The feature that stands out on this target, the plasmid stabilization protein from an unclassified Asticcacaulis, is a proline in the loop near its C-terminal end. It is rigid and nonpolar, and it sits beside a short run of leucines that a binder can also reach. The full target sequence, which may be one domain of the protein, is:
Target: MRVSLSAQAETSLEQIGDYIAQDSPRQAMIFIRKLRKAALALGNHPKAYPLIPRYEKYGHRRKPYGSYVIIYTVDGDHVVIDAILHSAQDYEILLFPNA

That proline is Pro97. The starting binder is a nanobody, numbered here straight along its chain:
Starting design: QVQLQESGGGLVQAGGSLRLSCAASGTIDSIYTTGWYRQAPGKEREFVAAINIFGRTNYADSVKGRFTISRDNAKNTVYLQMNSLKPEDTAVYYCAVAYLNAASPSTTRYWGQGTQVTVSS

Co-folded model of the target and the binder:
Amino acid sequence: MRVSLSAQAETSLEQIGDYIAQDSPRQAMIFIRKLRKAALALGNHPKAYPLIPRYEKYGHRRKPYGSYVIIYTVDGDHVVIDAILHSAQDYEILLFPNA
Amino acid sequence: QVQLQESGGGLVQAGGSLRLSCAASGTIDSIYTTGWYRQAPGKEREFVAAINIFGRTNYADSVKGRFTISRDNAKNTVYLQMNSLKPEDTAVYYCAVAYLNAASPSTTRYWGQGTQVTVSS
């Protein structure tokens, strides 16, 4: 299944990479490459991870990855990586303004 | 840092319309949700409407059907079209954003300075 990263997901990768690079540009490069690969691999098993609880009708799923979560949607035969966020974030409030 | 500039407030008669604008500048790529809030004299600030990065919208029950939130990504501006205005809509209207760096464990909210909307009967 085809996988694409949204503009927001690309921004997320830059932000995480910049954070790690403060200590080690080499480790930032390695981590971001692995994180991008893990996100792109969702095309192999797109429905393997659960829908976000209480917001299932919106179709976003989350895959944990270290200190981060990969937020993605399956749109027909296409996977969109919506965002990558620190796992401690209250991403539900940020992603779902509908109360 | 994000800076917000509201505009479009003013005095209008009941039944009239106004269009509020919230222009964002700075590190705008980290904005996930933009919303409008209002505060009438002697009352707490209350939610009016919001739009997220996916275009999903939410409205307070008191404004559904009368107000429409929209976004122009080319101008980094969020609009609130307010139709069928009532005296009860009189308030200072604030734009606010939920700002997030993906590496950070927390979010930040940035607020505009507010714009006055006055609806006379």

Four binder residues rested on Pro97 at the start: Thr33 in CDR1, and Ala50, Asn52 and Asn58 in CDR2. Phe54 (CDR2) reached target residues His60, Asp82 and Leu95. CDR3 lay along the helix carrying Ser12, Gln15 and Ile16 and reached the strand at His86 and the loop at Gln89. Everything below, structures and effects alike, was computed from modelled interfaces, not measured in a lab.

### Trial 1: Asn58Asp and Ser106Asp

This pair of substitutions in the starting design is predicted to be badly damaging, so the start remained the current lead. Asn58, in CDR2, had used its side chain to hydrogen-bond the backbone of target Pro97 while resting on that proline. Asp58 bonded and leaned on Asn98 instead. In CDR3, the backbone hydrogen bond from Ser106 to target Gln89 was lost, leaving Asp106 only lightly in contact. Two new negative charges probably suited this neutral patch poorly, but the pair can't be separated.

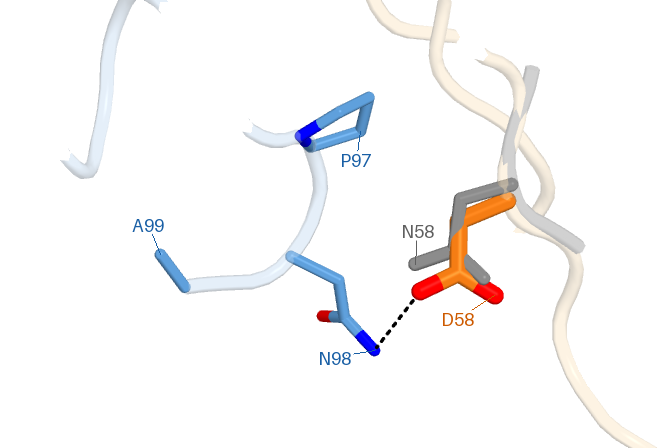
Close-up of Asn58Asp near target residues Pro97, Asn98 and Ala99, with the old side chain in gray, the new one in orange and the target in blue. Each close-up shows one of several predicted models, with close polar atoms joined by dashes; only those that persist from model to model count as bonds in the text.

### Trial 2: Thr33Met

Made on the starting design, this single CDR1 substitution is predicted to be advantageous, and it was carried forward as the current lead. Thr33 had touched only Pro97 on the target. Met33 kept that contact and added Leu94. A likely reason is that a longer, nonpolar side chain covers more of a greasy surface than a short, partly polar one. Asp29, also in CDR1, picked up a contact with target Ala7.

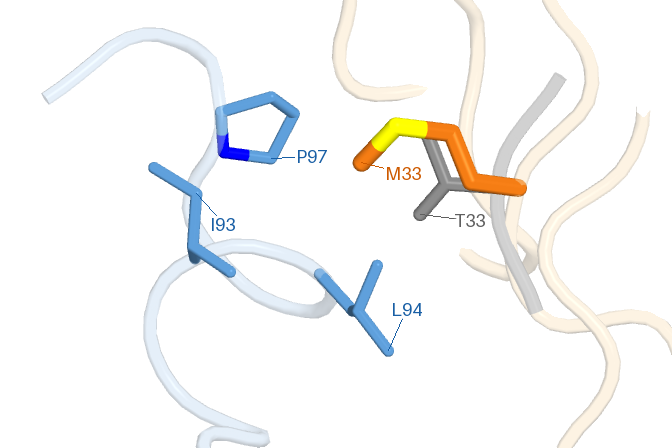
Close-up of Thr33Met near target residues Ile93, Leu94 and Pro97.

### Trial 3: Thr57Pro

Predicted affinity decreases sharply with this substitution at the far end of CDR2, and the lead stayed as it was. Thr57 had only grazed target Pro97 and Asn98, and Pro57 made no lasting contact, so little was lost at the position itself. The changes appeared elsewhere: Asp29 came away from target Ala7 and Thr11, and Tyr32 from Gln8, although Ile31, Ile53 and Tyr59 gained contacts. Proline restricts the backbone, which may have disturbed the loop's shape.

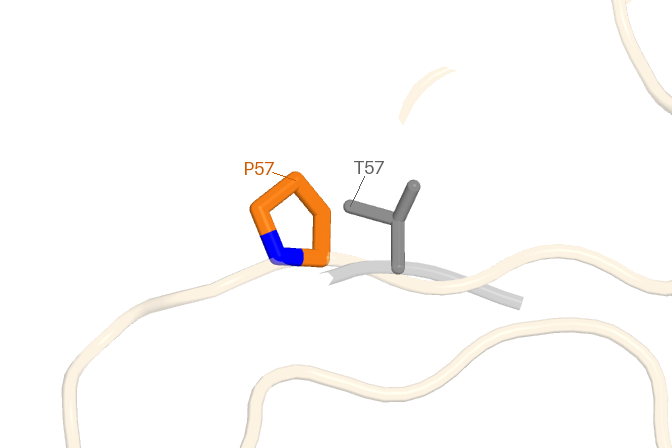
Close-up of Thr57Pro, where no target residue is close enough to be drawn.

### Trial 4: Ile53Val and Phe54Asn

Together, these neighbouring CDR2 substitutions are predicted to weaken binding by a wide margin, and neither was kept. Val53 still rested on target Gln8, as Ile53 had. Phe54 had been pressed against His60, Asp82 and Leu95, whereas Asn54 made only passing contact with Ser6, Gln8 and Asp82. Losing a large aromatic side chain for a small polar one is the more visible change, though the trial doesn't prove which substitution did the harm.

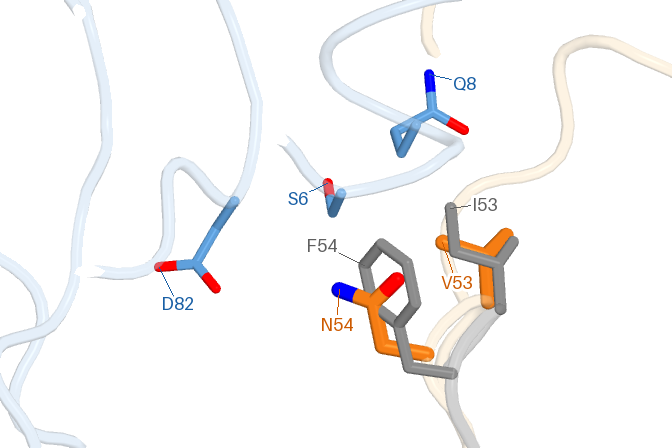
Close-up of Phe54Asn and Ile53Val near target residues Ser6, Gln8 and Asp82, with the old binder laid onto the new pose.

### Trial 5: Tyr32Phe and Ala102Gly

The double variant is predicted to bind far more weakly than the current lead, which was retained. In CDR1, Tyr32 had touched target Gln8 and Leu85. Phe32 kept Gln8 and reached Ala83, Leu94 and Leu95 instead of Leu85. In CDR3, Ala102 had rested on Ser12 and Ile16, with backbone hydrogen bonds to Gln15 and to the backbone of His86. Gly102 kept only the bond to Gln15. Glycine's missing side chain and extra flexibility may have loosened this stretch, but the two effects remain tangled.

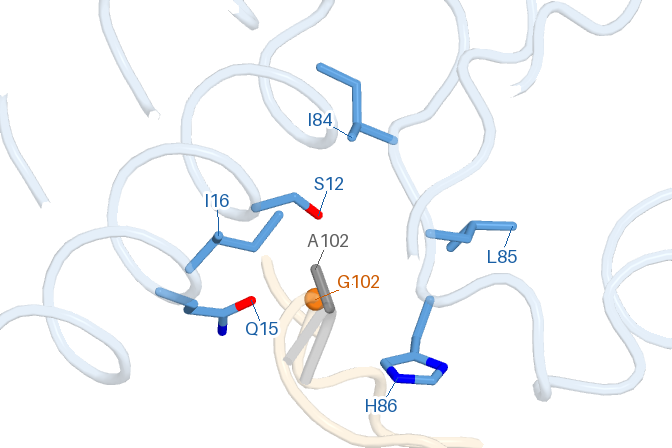
Close-up of Ala102Gly near target residues Ser12, Gln15, Ile16, Ile84, Leu85 and His86.

### Trial 6: Tyr32Asn and Asn52Gln

This combination is predicted to be strongly damaging, and the lead did not change. Where Tyr32 had covered Gln8 and Leu85 on the target, Asn32 made just a slight contact with Gln8. In CDR2, the side chain of Asn52 had hydrogen-bonded the backbones of Leu94 and Leu95 while resting on Pro97. Gln52 held on to the Leu95 bond and Pro97 but lost the bond to Leu94. The smaller, non-aromatic residue at 32 and the longer amide at 52 could each have contributed.

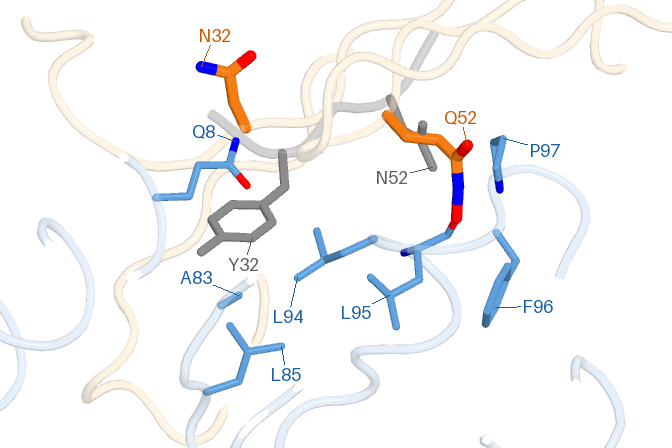
Close-up of Asn52Gln and Tyr32Asn near target residues Gln8, Ala83, Leu85, Leu94, Leu95, Phe96 and Pro97.

### Trial 7: Tyr99Arg

Near the start of CDR3, this substitution is predicted to weaken binding greatly, so Tyr99 stayed. The tyrosine had only brushed target Gln15, and Arg99 had no stable contact at all. Farther away, Asp29 lost Ala7 and Thr11, while the side chain of Arg56 exchanged its bond to the Leu95 backbone for one to the Tyr58 backbone. The direct contacts are too few to explain so large a drop. Tyr99 may matter more for supporting the binder's own loop.

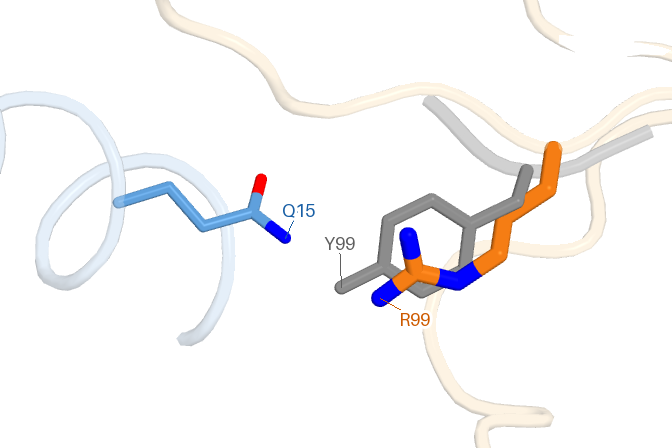
Close-up of Tyr99Arg near target residue Gln15.

### Trial 8: Ile53Glu and Ala102Val

Predicted affinity falls a long way when these two are combined, and both were dropped. Ile53 had rested on target Gln8. Ala102 had touched Ser12 and Ile16 and formed backbone hydrogen bonds to Gln15 and His86. The model could not place either replacement reliably, so their new contacts are unknown. Glutamate brings a charge and valine brings bulk, and either might fit badly, but this trial cannot say which mattered.

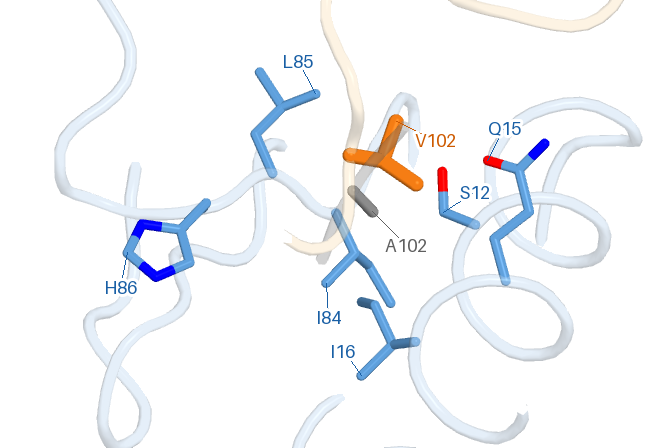
Close-up of Ala102Val near target residues Ser12, Gln15, Ile16, Ile84, Leu85 and His86.

### Trial 9: Phe54Leu

On its own, this CDR2 substitution is predicted to be severely damaging, and Phe54 was retained. Leu54 still met target Asp82 and Leu95 but no longer reached His60. Asn52 also lost its side-chain bond to the Leu94 backbone, and Asp29 lost Ala7 and Thr11. Leucine is nonpolar too, so greasiness alone seems not to be enough here. The size and flat aromatic ring of phenylalanine probably count.

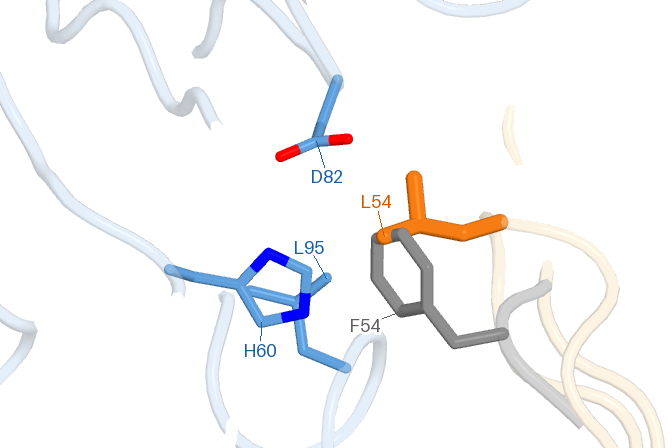
Close-up of Phe54Leu near target residues His60, Asp82 and Leu95.

### Trial 10: Ser106Thr

This small CDR3 substitution is predicted to weaken binding substantially, leaving the current lead in place. Serine and threonine at 106 both sat at the edge of contact with target Gln89. The only other difference was that Asp29 lost Ala7. These contacts do not account for a drop of this size. Threonine's additional methyl group may be awkward within the loop, but that is a guess.

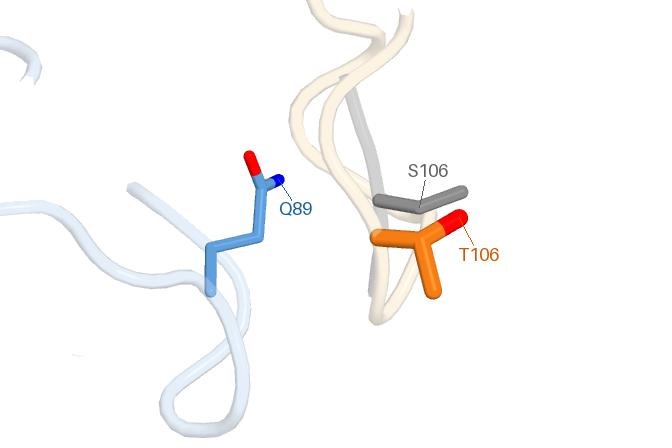
Close-up of Ser106Thr near target residue Gln89.

### Trial 11: Asp29Glu and Tyr32Phe

The two CDR1 substitutions together are predicted to be highly damaging, and the lead was unchanged. Asp29 had rested on target Ala7 and Thr11, but Glu29 made only slight contact with Gln8 and Thr11. Phe32 touched Gln8, Ala83, Leu85 and Leu94, more residues than Tyr32 had. Meanwhile, Asn52 lost its bond to the Leu94 backbone and Arg56 its bond to the Leu95 backbone. Glutamate's extra length may have spoiled the fit at 29, though the loss of tyrosine's hydroxyl could also have contributed.

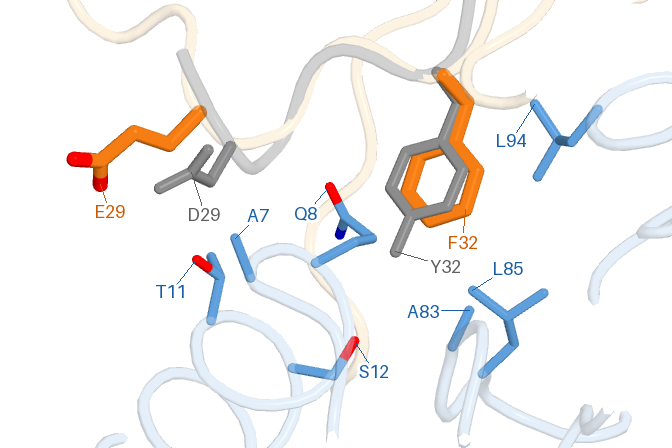
Close-up of Tyr32Phe and Asp29Glu near target residues Ala7, Gln8, Thr11, Ser12, Ala83, Leu85 and Leu94.

### Trial 12: Ser30Asp and Asn101Gly

Made together, these substitutions are predicted to bind much more weakly, and neither entered the lead. Both original residues had met target Gln15: Ser30 from CDR1 through a hydrogen bond, and Asn101 from CDR3 by direct contact. Neither new residue was placed with any certainty. One substitution added a charge and the other removed a side chain, so either could have disturbed the shared grip on Gln15.

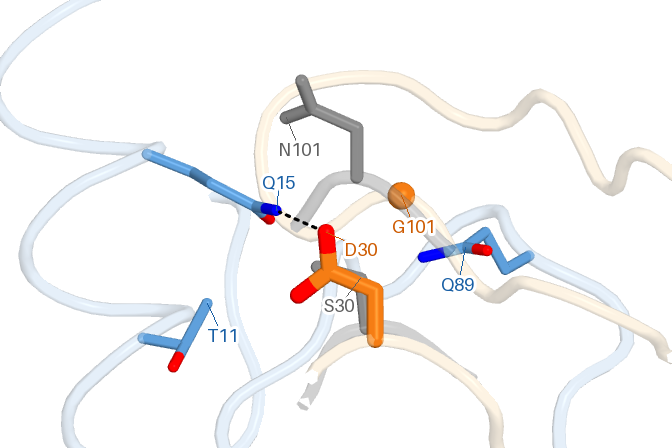
Close-up of Asn101Gly and Ser30Asp near target residues Thr11, Gln15 and Gln89.

### Trial 13: Ile53Thr and Leu100Ile

This pair is predicted to strengthen binding, and both substitutions joined Thr33Met in the current lead. Ile53 had only rested on target Gln8, whereas Thr53 also hydrogen-bonded it. In CDR3, Leu100 had touched Leu85, Gln89 and Leu94. Ile100 kept the last two but gave up Leu85. Nearby, Thr107 gained a hydrogen bond to Gln89. A small polar side chain facing a polar glutamine is a plausible source of the gain, but the share owed to Ile100 is unknown.

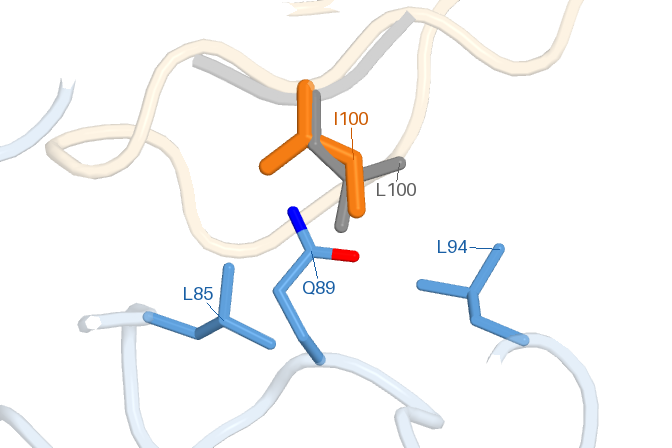
Close-up of Leu100Ile near target residues Leu85, Gln89 and Leu94.

### Trial 14: Pro105Asn

Against the updated lead, this CDR3 substitution is predicted to be very damaging, so Pro105 was kept. The proline had rested on target His86, while Asn105 moved to Ala88. Thr107 lost its hydrogen bond to Gln89, and Asn52 and Arg56 lost their side-chain bonds to the backbones of Leu94 and Leu95. Replacing a rigid, nonpolar residue with a flexible, polar one probably let the loop shift.

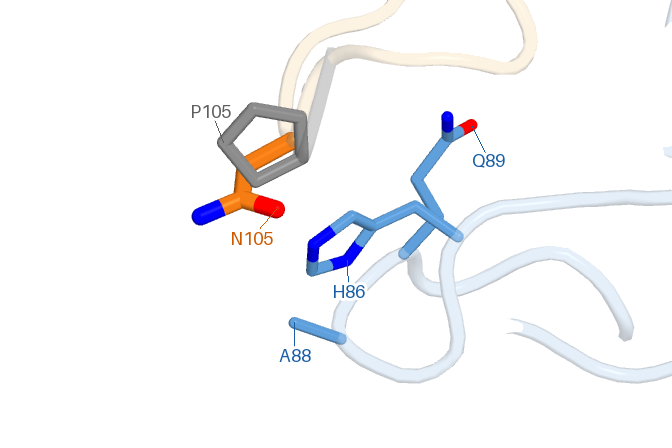
Close-up of Pro105Asn near target residues His86, Ala88 and Gln89.

### Trial 15: Tyr32His

Tested alone, this CDR1 substitution is predicted to weaken binding markedly, and Tyr32 remained. His32 gave up target Gln8 and Leu85 for a faint contact with Leu94. Ile31 moved onto Gln8, Ala83 and Leu94, but Thr53 lost its hydrogen bond to Gln8 and Pro105 its contact with His86. Histidine has a smaller, more polar ring, which probably covers this mixed surface less well.

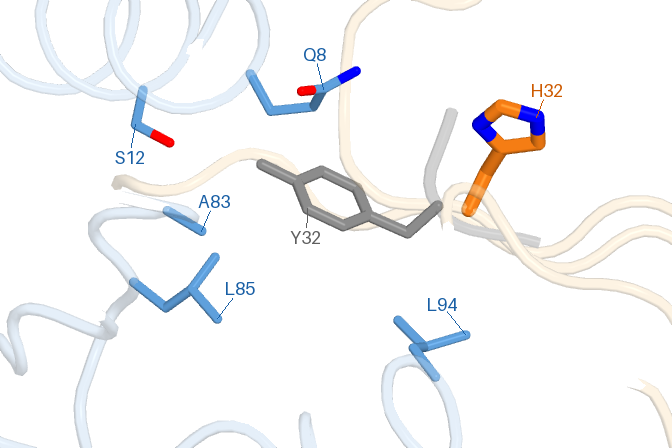
Close-up of Tyr32His near target residues Gln8, Ser12, Ala83, Leu85 and Leu94.

### Trial 16: Ile100Phe and Asn101Leu

The result of this CDR3 pair is predicted to be heavily damaging, and the lead stood. The binder also settled in a different pose. Ile100 had touched target Gln89 and Leu94, whereas Phe100 met His60 and Asp82. Asn101 had rested on Gln15, and Leu101 found no steady partner. Two larger or greasier side chains may have favored another arrangement, but with the whole pose changed, neither can be blamed individually.

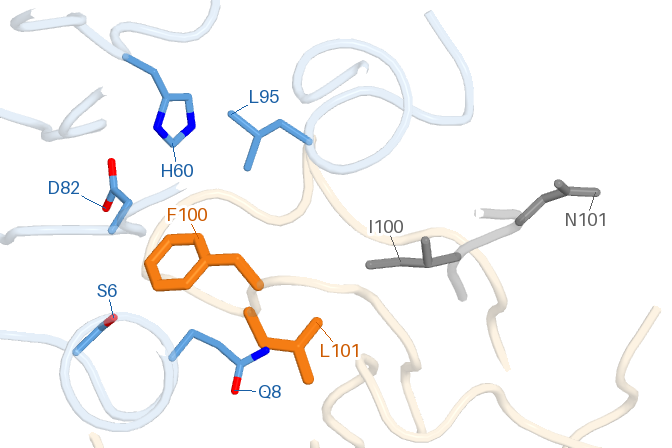
Close-up of Ile100Phe and Asn101Leu near target residues Ser6, Gln8, His60, Asp82 and Leu95, with the old binder laid onto the new pose.

### Trial 17: Ile100Tyr and Ala102Gly

Predicted affinity decreases strongly with this pair, and the lead was not replaced. Tyr100 actually gained contacts, touching target Leu85, Gln89 and Leu94 and bonding the His86 backbone through its side chain. Gly102, however, lost Ser12, Ile16 and the backbone bond to His86. Asn52 also came away from Pro97 and the Leu94 backbone. The bulk of tyrosine and the looseness of glycine are both possible causes, and more contacts at 100 did not rescue the design.

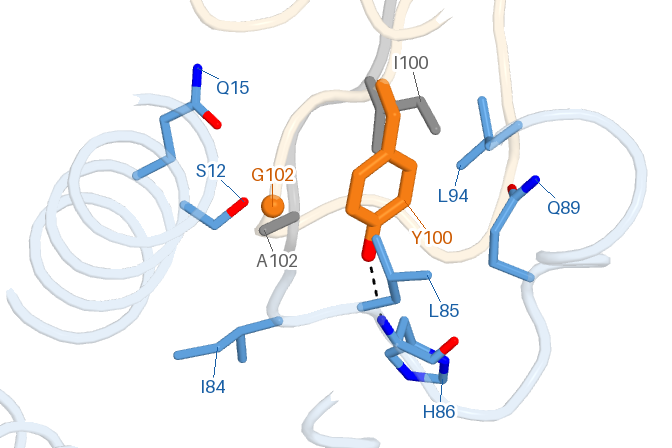
Close-up of Ile100Tyr and Ala102Gly near target residues Ser12, Gln15, Ile84, Leu85, His86, Gln89 and Leu94.

### Trial 18: Tyr99Val

This substitution is predicted to be greatly damaging, so Tyr99 was left in place. Tyr99 had made only slight contact with target Gln15, and Val99 made none that lasted. Arg56 lost its bond to the Leu95 backbone, while Asp29 gained a backbone bond to Gln8. As with arginine at this position, the contacts explain little. The missing aromatic ring may have mattered inside the binder itself.

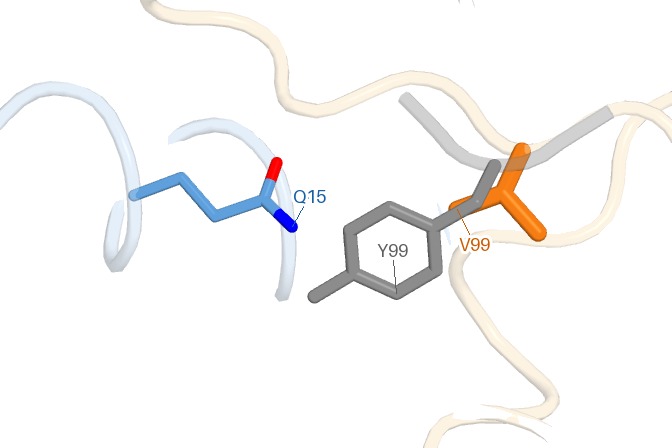
Close-up of Tyr99Val near target residue Gln15.

### The final design and what this target wants

The best design overall was the lead from trial 13, carrying Thr33Met, Ile53Thr and Leu100Ile. It is predicted to bind far more tightly than the start.
Final design: QVQLQESGGGLVQAGGSLRLSCAASGTIDSIYMTGWYRQAPGKEREFVAAINTFGRTNYADSVKGRFTISRDNAKNTVYLQMNSLKPEDTAVYYCAVAYINAASPSTTRYWGQGTQVTVSS

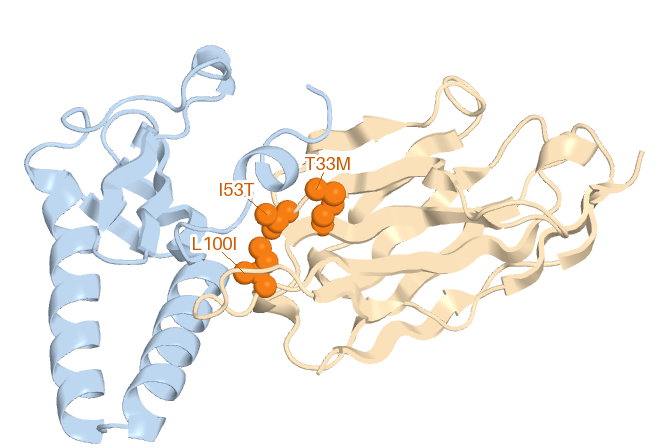
The whole final complex, with the target in pale blue, the binder in pale orange and the side chains that differ from the start as orange spheres.

The predictions favor a nonpolar side chain at 33, long enough to reach both Pro97 and Leu94. Methionine was the only replacement tried there, but it was tested alone. Position 54 wants a large aromatic: leucine failed by itself, and asparagine failed alongside another change. Tyrosine looks best at 32, where histidine failed alone, and phenylalanine and asparagine failed only in pairs.

Around Pro97 and the leucines, neutral amides at 52 and 58 suit the exposed backbone, though their replacements were never tested singly. At 53, facing Gln8, a small polar threonine is favored. Its benefit came together with isoleucine at 100, so the credit is shared. Phenylalanine and tyrosine at 100 also appeared only in losing pairs, which makes bulk there a risk, not a proven fault.

In CDR3, alanine at 102 seems to fit closely, since both glycine and valine accompanied losses. Pro105 is worth keeping for its contact with His86, and Ser30 and Asn101 for theirs with Gln15. Tyr99 and Ser106 deserve caution: single substitutions at each were predicted to be very costly, even though their direct contacts were slight. The same goes for proline at 57.

What to avoid, then, is trimming the aromatics at 32 and 54, stiffening CDR2 with proline, or altering the CDR3 loop because a residue seems idle. Added acids at 30, 53, 58 and 106 all appeared in losing pairs, so new negative charge is also a doubtful choice here.